Biochemist: The target is the putative bacterial endoribonuclease MazF: MAYESMRGALVTVAMQGDFGKPRPALVIQADQFSVHPSVTVLPVTSMLVTAPLLRVTIEPTPENGLQKPSQVMVDKVLTVKREKLGPPIGRIDMAVMVQVERCLAVFLGIAK

The starting antibody Fv, numbered sequentially along each chain, is: VH: QVQLQESGPGLVKPSETLSLTCTVSGFPVNSSPLHWVRQAPGKGLEWLGVINKNGKTKYNTPFTSRLTISVDTSKNQFSLKLSSVTAADTAVYYCARFYNFSIRHWGQGTLVTVSS VL: EIVLTQSPDFQSVTPKEKVTITCRASQSVRRYLHWYQQKPDQSPKLLIKHASNLMSGIPSRFSGSGSGTDFTLTINSLEAEDAATYYCQQDYSKLLTFGQGTKLEIK

Folding the sequences together gives this model.
């Protein structure tokens, strides 16, 4: 139901195993693939660590819908079926998205 | 500050075209989906249609043959035209902005009366 | 078309009481259901998005719940300023619809 771009949205996703509780995730899939039955996301965690190329820290804002400081896990790319996503809880700002994109390009070996 | 403001004639004759403009500020008019919603006096809210960031439109079923929504990026405005009006089209007309996954920002509304 | 039916249409309520308004969808809208408040001669104001997400600046006495077809807006300890008409709205479909409205008046 998005009249709005999904890239940069924070959504909830249910994970298997002992992570059965829904977790926030950042949509990184480009909008031109919006009809694809799967969505590619990066998990978001409130367990903060120092890992500058693998974690991007996000402070909570009214726009992003997070309740506490969290990190995007750039090294944990995940693809889930579209029906497994909850509605968006918010959107990260552009500066954070640019930082995530930089870290992802490095992690994937696209940028040096 | 985000603001939306409707403008246009308050009185329109039956069979003519109702034409309204929404002037937006605080964001580029082509950066969000933009909606028109109306409310007949004493009645509920009725969704008319939307224009998306790419210029594509979707109209509510009863209005598909009569409604046109368009954007003027040079004036930071979007517009509604509703043809062949009758007294049933008398309503307060609102423009509204879809933002952060919901219809978030609303204009003040403008009353349009259809009468001879 | 997804029809939203609110109940009740009208309710006269004593301050400080709990108020419950329901919205039923003709087919599942998952959690793509939003609540608006509209006071006389004012624009609608978004209270809750996606069934239960309270908007910034809205008093905590407002809450929402539900998923699928059945949704509830609750006002704990009604205040005089809450006299208004309340609308549910879905955007699960590309054809957006509103409920018919629930008017609350203060006794």
């Amino acid at each position: 139901m998005a009249y709005e771009s999904m890239r940069g949205a924070l959504v909830t996703v249910a994970m298997q195993g002992d992570f059965g509780k829904p977790r926030p995730a950042l949509v990184i899939q480009a909008d031109q693939f919006s009809v694809h039955p799967s969505v590619t996301v990066l998990p978001v965690t409130s367990m903060l660590v120092t890992a500058p190329l693998l974690r991007v820290t996000i402070e909570p804002t009214p726009e992003n819908g997070l309740q506490k400081p969290s990190q995007v896990m750039v090294d944990k790319v995940l693809t889930v079926k579209r029906e497994k996503l909850g509605p968006p809880i918010g959107r990260i700002d552009m500066a954070v998205m640019v930082q995530v994109e930089r870290c992802l390009a490095v992690f994937l070996g696209i940028a040096k | 500050q985000v603001q939306l403001q409707e403008s246009g004639p308050g009185l329109v004759k039956p069979s003519e075209t109702l034409s309204l403009t929404c002037t937006v500020s605080g964001f580029p008019v082509n950066s969000s989906p933009l909606h028109w919603v109306r409310q007949a006096p004493g009645k509920g809210l009725e969704w008319l249609g939307v224009i998306n960031k790419n210029g594509k439109t979707k109209y509510n079923t009863p209005f598909t043959s009569r409604l046109t929504i368009s954007v003027d990026t040079s004036k930071n405005q979007f517009s509604l035209k509703l043809s062949s009006v009758t007294a049933a089209d008398t309503a307060v007309y609102y423009c509204a902005r879809f933002y952060n996954f919901s219809i978030r920002h609303w204009g003040q509304g403008t009353l349009v009366t259809v009468s001879s | 078309e997804i029809v939203l039916t609110q109940s009740p249409d009208f309710q006269s309520v004593t301050p400080k009481e709990k108020v419950t308004i329901t919205c039923r969808a003709s087919q599942s809208v998952r959690r793509y259901l939003h609540w608006y408040q509209q006071k006389p001669d004012q624009s609608p104001k978004l209270l809750i998005k996606h069934a239960s997400n309270l908007m910034s600046g809205i008093p905590s006495r407002f809450s929402g719940s539900g998923s699928g077809t059945d949704f509830t807006l609750t006002i704990n300890s009604l205040e005089a300023e809450d006299a208004a008409t309340y609308y549910c709205q879905q955007d699960y479909s590309k054809l957006l619809t509103f409920g018919q409205g629930t008017k609350l008046e203060i006794k």

Structural biologist: All the structures and outcomes here are computed predictions, unverified by measurement.

Biochemist: Heavy Asn100 hydrogen-bonds through its backbone to target Glu4, and also bonds to the backbone of target Glu63. Does Asn100→Tyr make the antibody stickier?

Structural biologist: No, it is predicted to be less sticky. No reliable pose emerges, but a bulky ring may not fit where the small amide does.

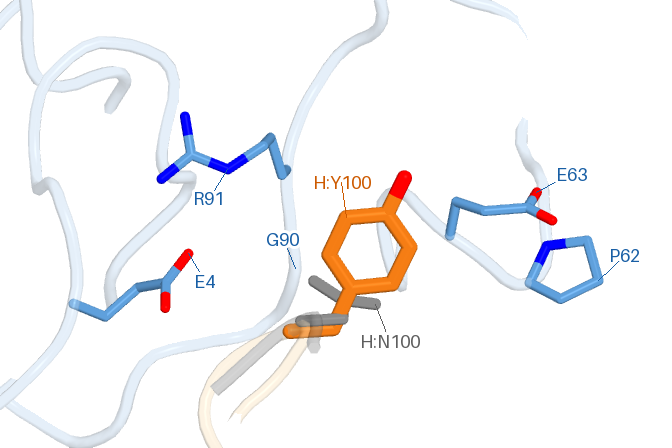
Heavy Asn100→Tyr near target Glu4 and Glu63, with the old side chain gray, the new one orange and target residues blue. Dashes in these pictures mark polar contacts in a single prediction; the discussion ignores those that don't recur across predictions.

Biochemist: Heavy Phe101 packs against target Glu4, Ala9, Pro88, Gly90 and Arg91, and light Leu96 against target Tyr3. Does heavy Phe101→Glu with light Leu96→Val improve recognition?

Structural biologist: No, predicted recognition worsens, and the new contacts are uncertain. Burying a charge or shortening the leucine could each spoil the packing.

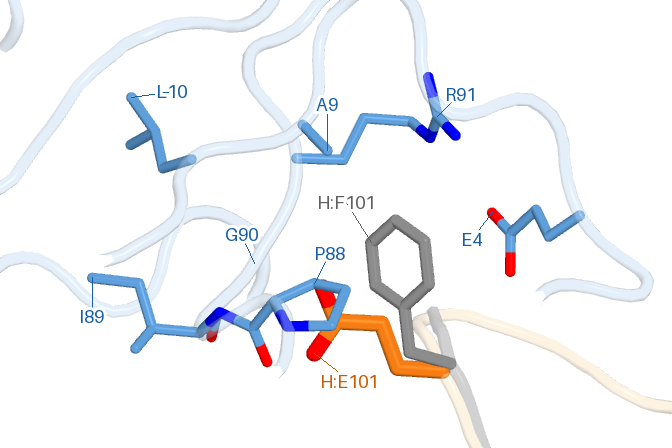
Heavy Phe101→Glu, overlaid on the parent pose, near target Ala9, Pro88 and Arg91.

Biochemist: Light Tyr32 touches target Met1 and Pro87. Light His50 rests on target Pro87 and Pro88, hydrogen-bonding to the latter's backbone. Is Tyr32→Ser with His50→Tyr an improvement?

Structural biologist: No, it's a predicted step backward, without a dependable pose. Serine gives up an aromatic surface and tyrosine may not reproduce histidine's bond, but their effects can't be separated.

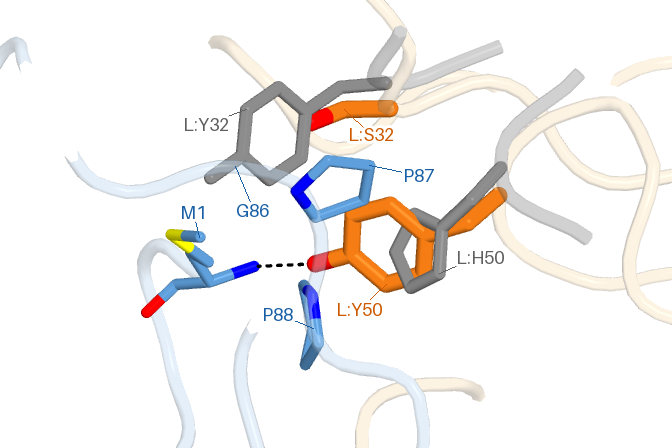
Light Tyr32→Ser and His50→Tyr near target Met1, Pro87 and Pro88.

Biochemist: Light Lys49, in the framework, only grazes target Ile89. Imagine a version differing by just Lys49→Thr. How would its affinity compare?

Structural biologist: Predicted affinity is comparable, so the starting design remains the parent sequence. Threonine makes no lasting target contact, suggesting that the lysine's touch matters little.

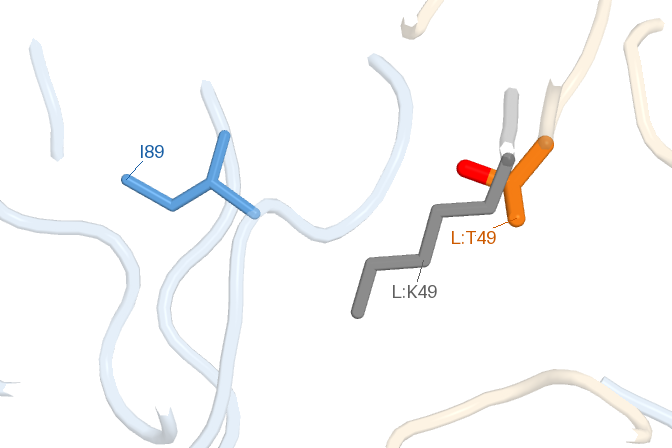
Light Lys49→Thr beside target Ile89.

Biochemist: Heavy Asn52 just brushes target Tyr3. Is binding better after Asn52→Glu, or not?

Structural biologist: Better, yes, in the prediction, and this becomes the parent sequence. Glu52 packs against target Tyr3, probably because its extra methylene helps it reach the ring.

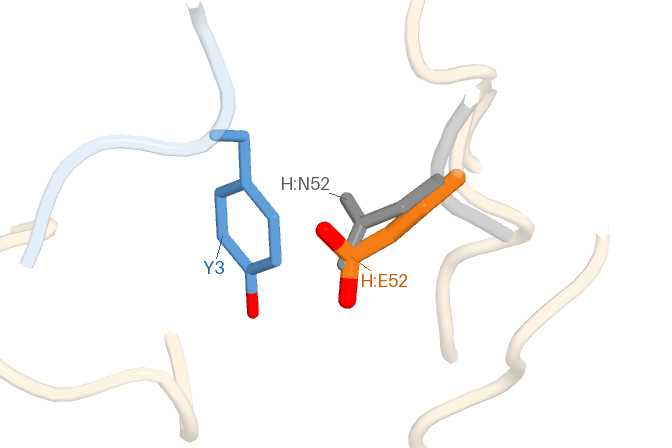
Heavy Asn52→Glu beside target Tyr3.

Biochemist: Heavy Val50 contacts target Tyr3, and light Arg30 hydrogen-bonds to the backbone of target Leu85. Is heavy Val50→Gln with light Arg30→Trp a gain-of-binding variant?

Structural biologist: No, it loses a great deal of predicted binding and can't be placed with confidence. Rigid tryptophan may miss the backbone that flexible arginine reaches, though either mutation could be responsible.

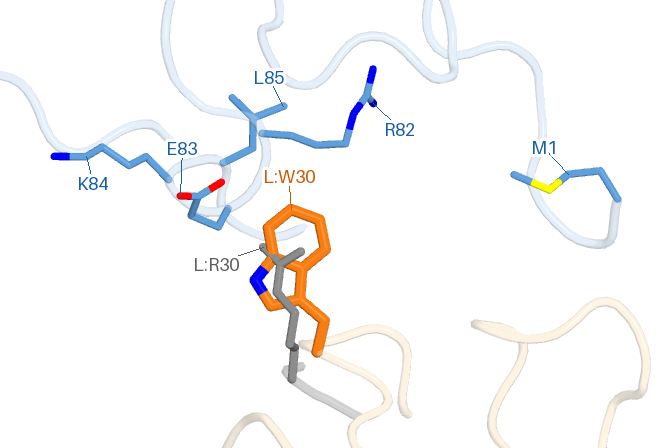
Light Arg30→Trp near target Glu83 and Leu85.

Biochemist: Again at heavy Val50, against target Tyr3, does Val50→Lys alone make the antibody stickier?

Structural biologist: Yes, it is modelled as stickier, and it is carried forward. Lys50 itself has no consistent target contact. Target Tyr3 leaves heavy Pro33, His35 and Glu52 for heavy Phe101 and light Tyr32. Those aromatic partners may suit it better, despite heavy Glu52 now lying near the like charge of target Glu4.

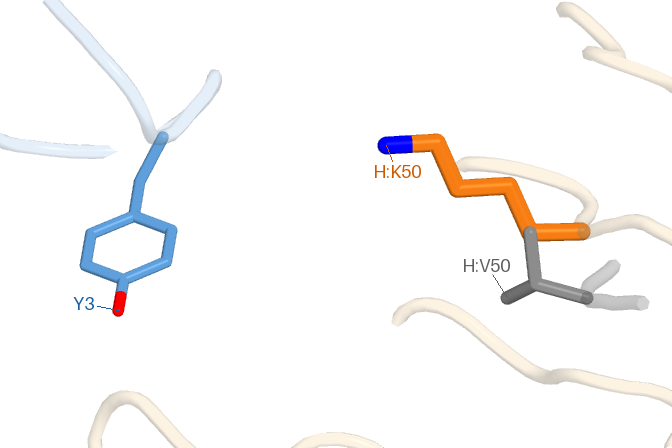
Heavy Val50→Lys with target Tyr3.

Biochemist: Heavy Tyr99 packs against target Glu63 and hydrogen-bonds to it. Does Tyr99→Asn confer improved recognition?

Structural biologist: No, predicted recognition worsens sharply. The pose is unresolved, but asparagine is probably too short to supply both contacts.

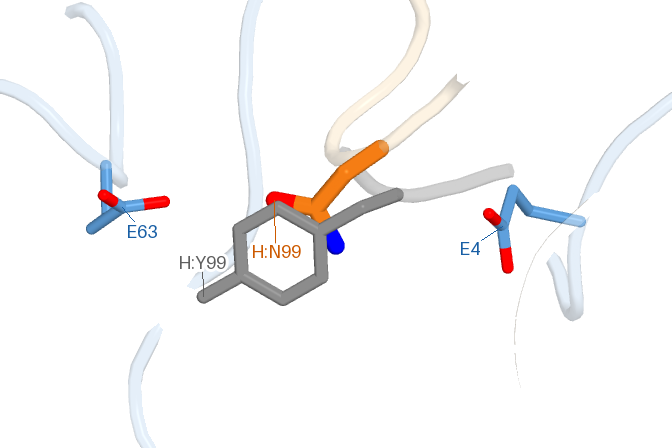
Heavy Tyr99→Asn near target Glu4 and Glu63.

Biochemist: Light Tyr92 makes glancing contact with target Ala2. Is Tyr92→Lys an improvement over the parent sequence?

Structural biologist: No, it's a large predicted step backward, with no trustworthy pose. So faint a contact doesn't explain the loss.

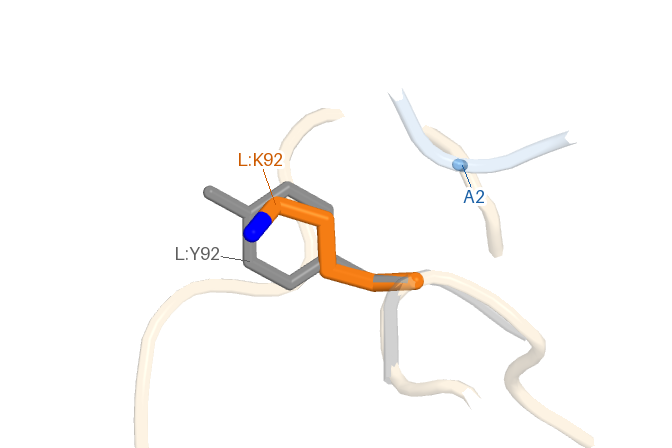
Light Tyr92→Lys, overlaid on the parent pose, beside target Ala2.

Biochemist: Heavy Phe101 now sits among target Tyr3, Ala9, Pro88, Gly90 and Arg91. Imagine changing only Phe101→Leu. How would affinity compare?

Structural biologist: Computed affinity is far lower, and the contacts are unclear. Leucine is hydrophobic too, so the ring's size and flatness probably matter.

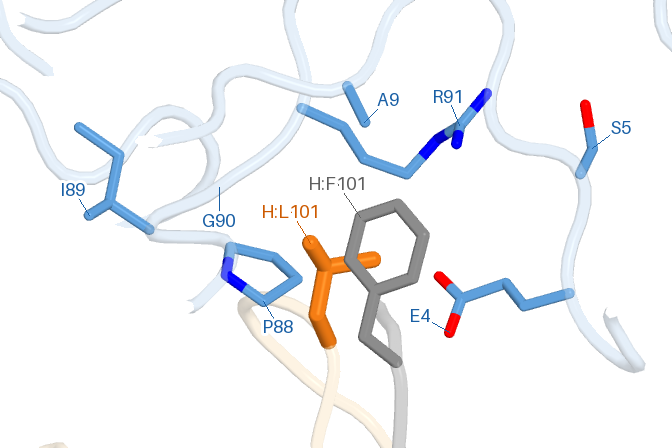
Heavy Phe101→Leu near target Ala9, Pro88 and Arg91.

Biochemist: In that same pocket, is binding better after heavy Phe101→Ile, or not?

Structural biologist: Not better. It's predicted to be much worse, with no settled pose. Isoleucine branches near the backbone and presumably can't cover the ring's surface either.

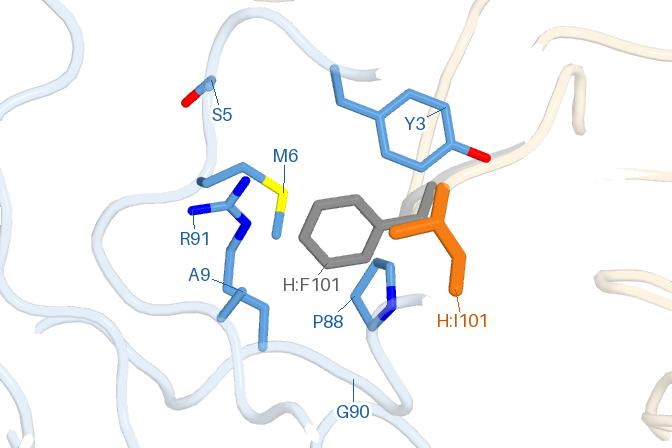
Heavy Phe101→Ile, overlaid on the parent pose, near target Tyr3, Ala9 and Pro88.

Biochemist: Light Arg31, in CDR-L1, lies against target Pro87. Should Arg31→Val count as a gain-of-binding variant?

Structural biologist: No, predicted binding falls steeply. The geometry is uncertain, but short, branched valine may fail to lie along the proline as arginine does.

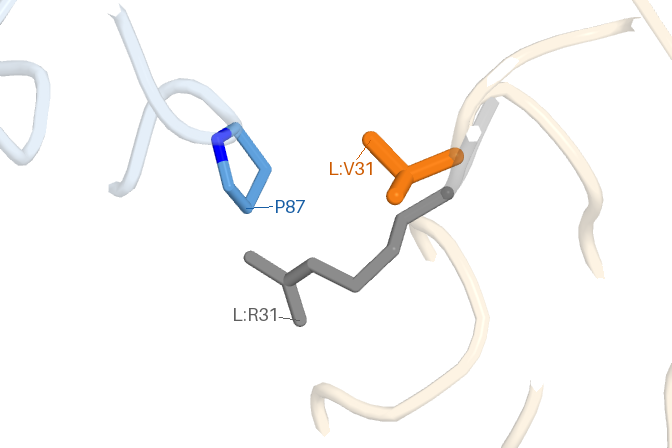
Light Arg31→Val beside target Pro87.

Biochemist: While light Arg31 touches that proline, light Lys94 forms a salt bridge with target Glu4. Does Arg31→Gln with Lys94→Arg make the antibody stickier?

Structural biologist: Yes, it is predicted to be stickier, and both mutations join the parent sequence. Gln31 keeps the proline contact, which apparently needs no positive charge. Arg94 has no stable target partner, so the salt bridge goes, while heavy Phe101 gains target Met6. That extra packing may help, but neither mutation can be credited alone.

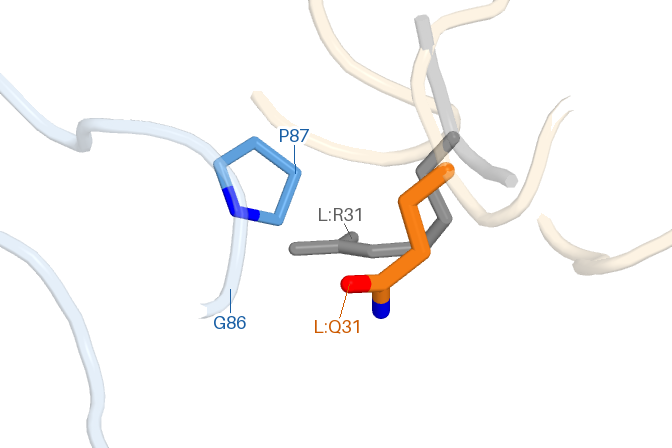
Light Arg31→Gln near target Gly86 and Pro87.

Biochemist: With target Met6 added to the contacts of heavy Phe101, does Phe101→Leu improve recognition in this background?

Structural biologist: No, modelled recognition is again far worse, without a convincing pose. The pocket still seems to need the ring.

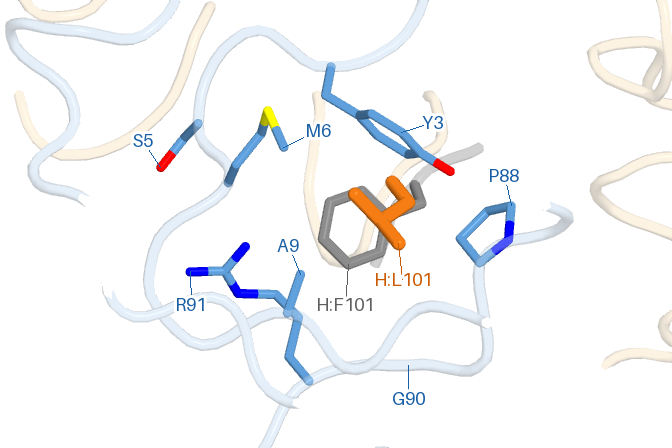
Heavy Phe101→Leu near target Tyr3, Met6 and Pro88.

Biochemist: Heavy Phe98 leans on target Tyr3. Is Phe98→Ile an improvement?

Structural biologist: No, it's a big step backward in predicted binding. Ile98 touches target Tyr3 and Glu4, and some packing appears elsewhere, including heavy Lys50 on that tyrosine. However, heavy Tyr99 loses its hold on target Glu63, so the phenylalanine may help position CDR-H3.

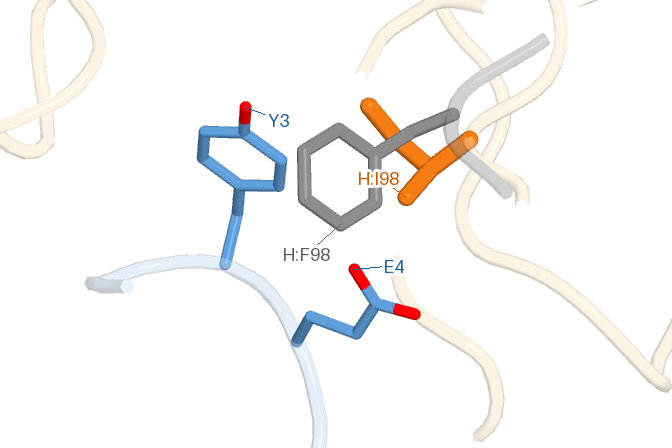
Heavy Phe98→Ile near target Tyr3 and Glu4.

Biochemist: Heavy Asn100 still hydrogen-bonds to the backbone of target Glu63. Imagine Asn100→Asp alone. How would affinity compare?

Structural biologist: Expected affinity is lower. Asp100 makes no persistent target contact and heavy Tyr99 lets go of target Glu63, although light Arg30 gains packing on target Glu83. Aspartate lacks the amide's hydrogen-bond donor and probably repels Glu63.

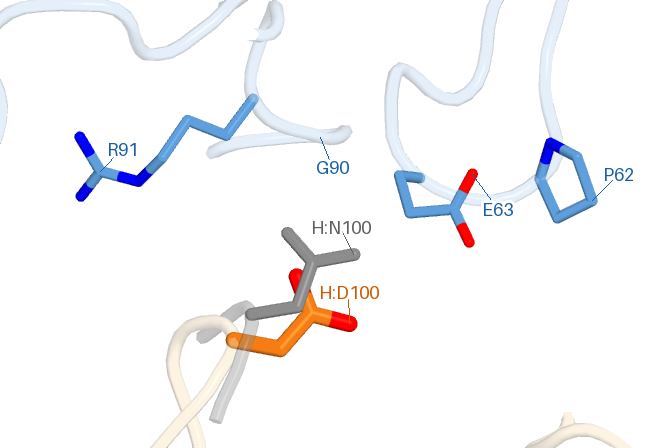
Heavy Asn100→Asp near target Pro62, Glu63 and Arg91.

Biochemist: Which variant ranks highest overall?

Structural biologist: The one combining heavy Val50→Lys and Asn52→Glu with light Arg31→Gln and Lys94→Arg. It has a confidently modelled interface and is predicted to bind far better than the start: VH: QVQLQESGPGLVKPSETLSLTCTVSGFPVNSSPLHWVRQAPGKGLEWLGKIEKNGKTKYNTPFTSRLTISVDTSKNQFSLKLSSVTAADTAVYYCARFYNFSIRHWGQGTLVTVSS VL: EIVLTQSPDFQSVTPKEKVTITCRASQSVRQYLHWYQQKPDQSPKLLIKHASNLMSGIPSRFSGSGSGTDFTLTINSLEAEDAATYYCQQDYSRLLTFGQGTKLEIK

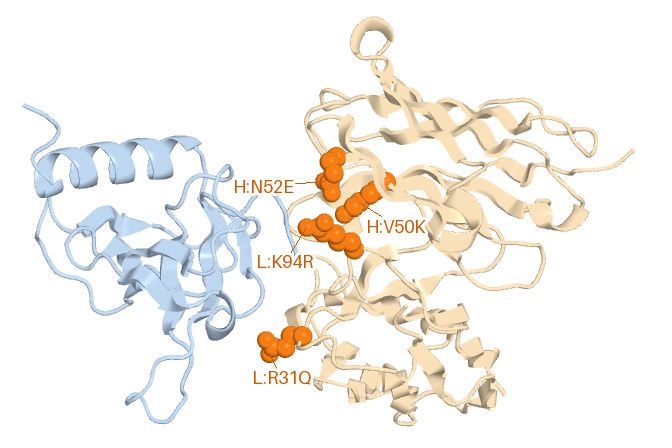
The final complex, with the target pale blue, the antibody pale orange and side chains that differ from the start as orange spheres.

Biochemist: What does this target want from a binder?

Structural biologist: The predictions favor an aromatic CDR-H3: heavy Phe101 among target Tyr3, Met6, Ala9, Pro88, Gly90 and Arg91, and heavy Phe98 against that same tyrosine. Neutral hydrogen-bond donors, heavy Tyr99 and Asn100, suit target Glu63.

On the light chain, Tyr32, His50 and Asp91 also surround target Tyr3, while Gln31, Tyr32 and His50 cover target Pro87, and Arg30 bonds to the backbone of target Glu83 and Leu85. Long, polar side chains fare best at light 31 and at heavy 50 and 52, though the heavy pair may act indirectly.

The predictions argue against replacing either heavy-chain phenylalanine with an aliphatic residue, shortening heavy Tyr99, making heavy 100 acidic or bulky, or putting valine at light 31. They also favor keeping light Tyr92, however little of the target it touches.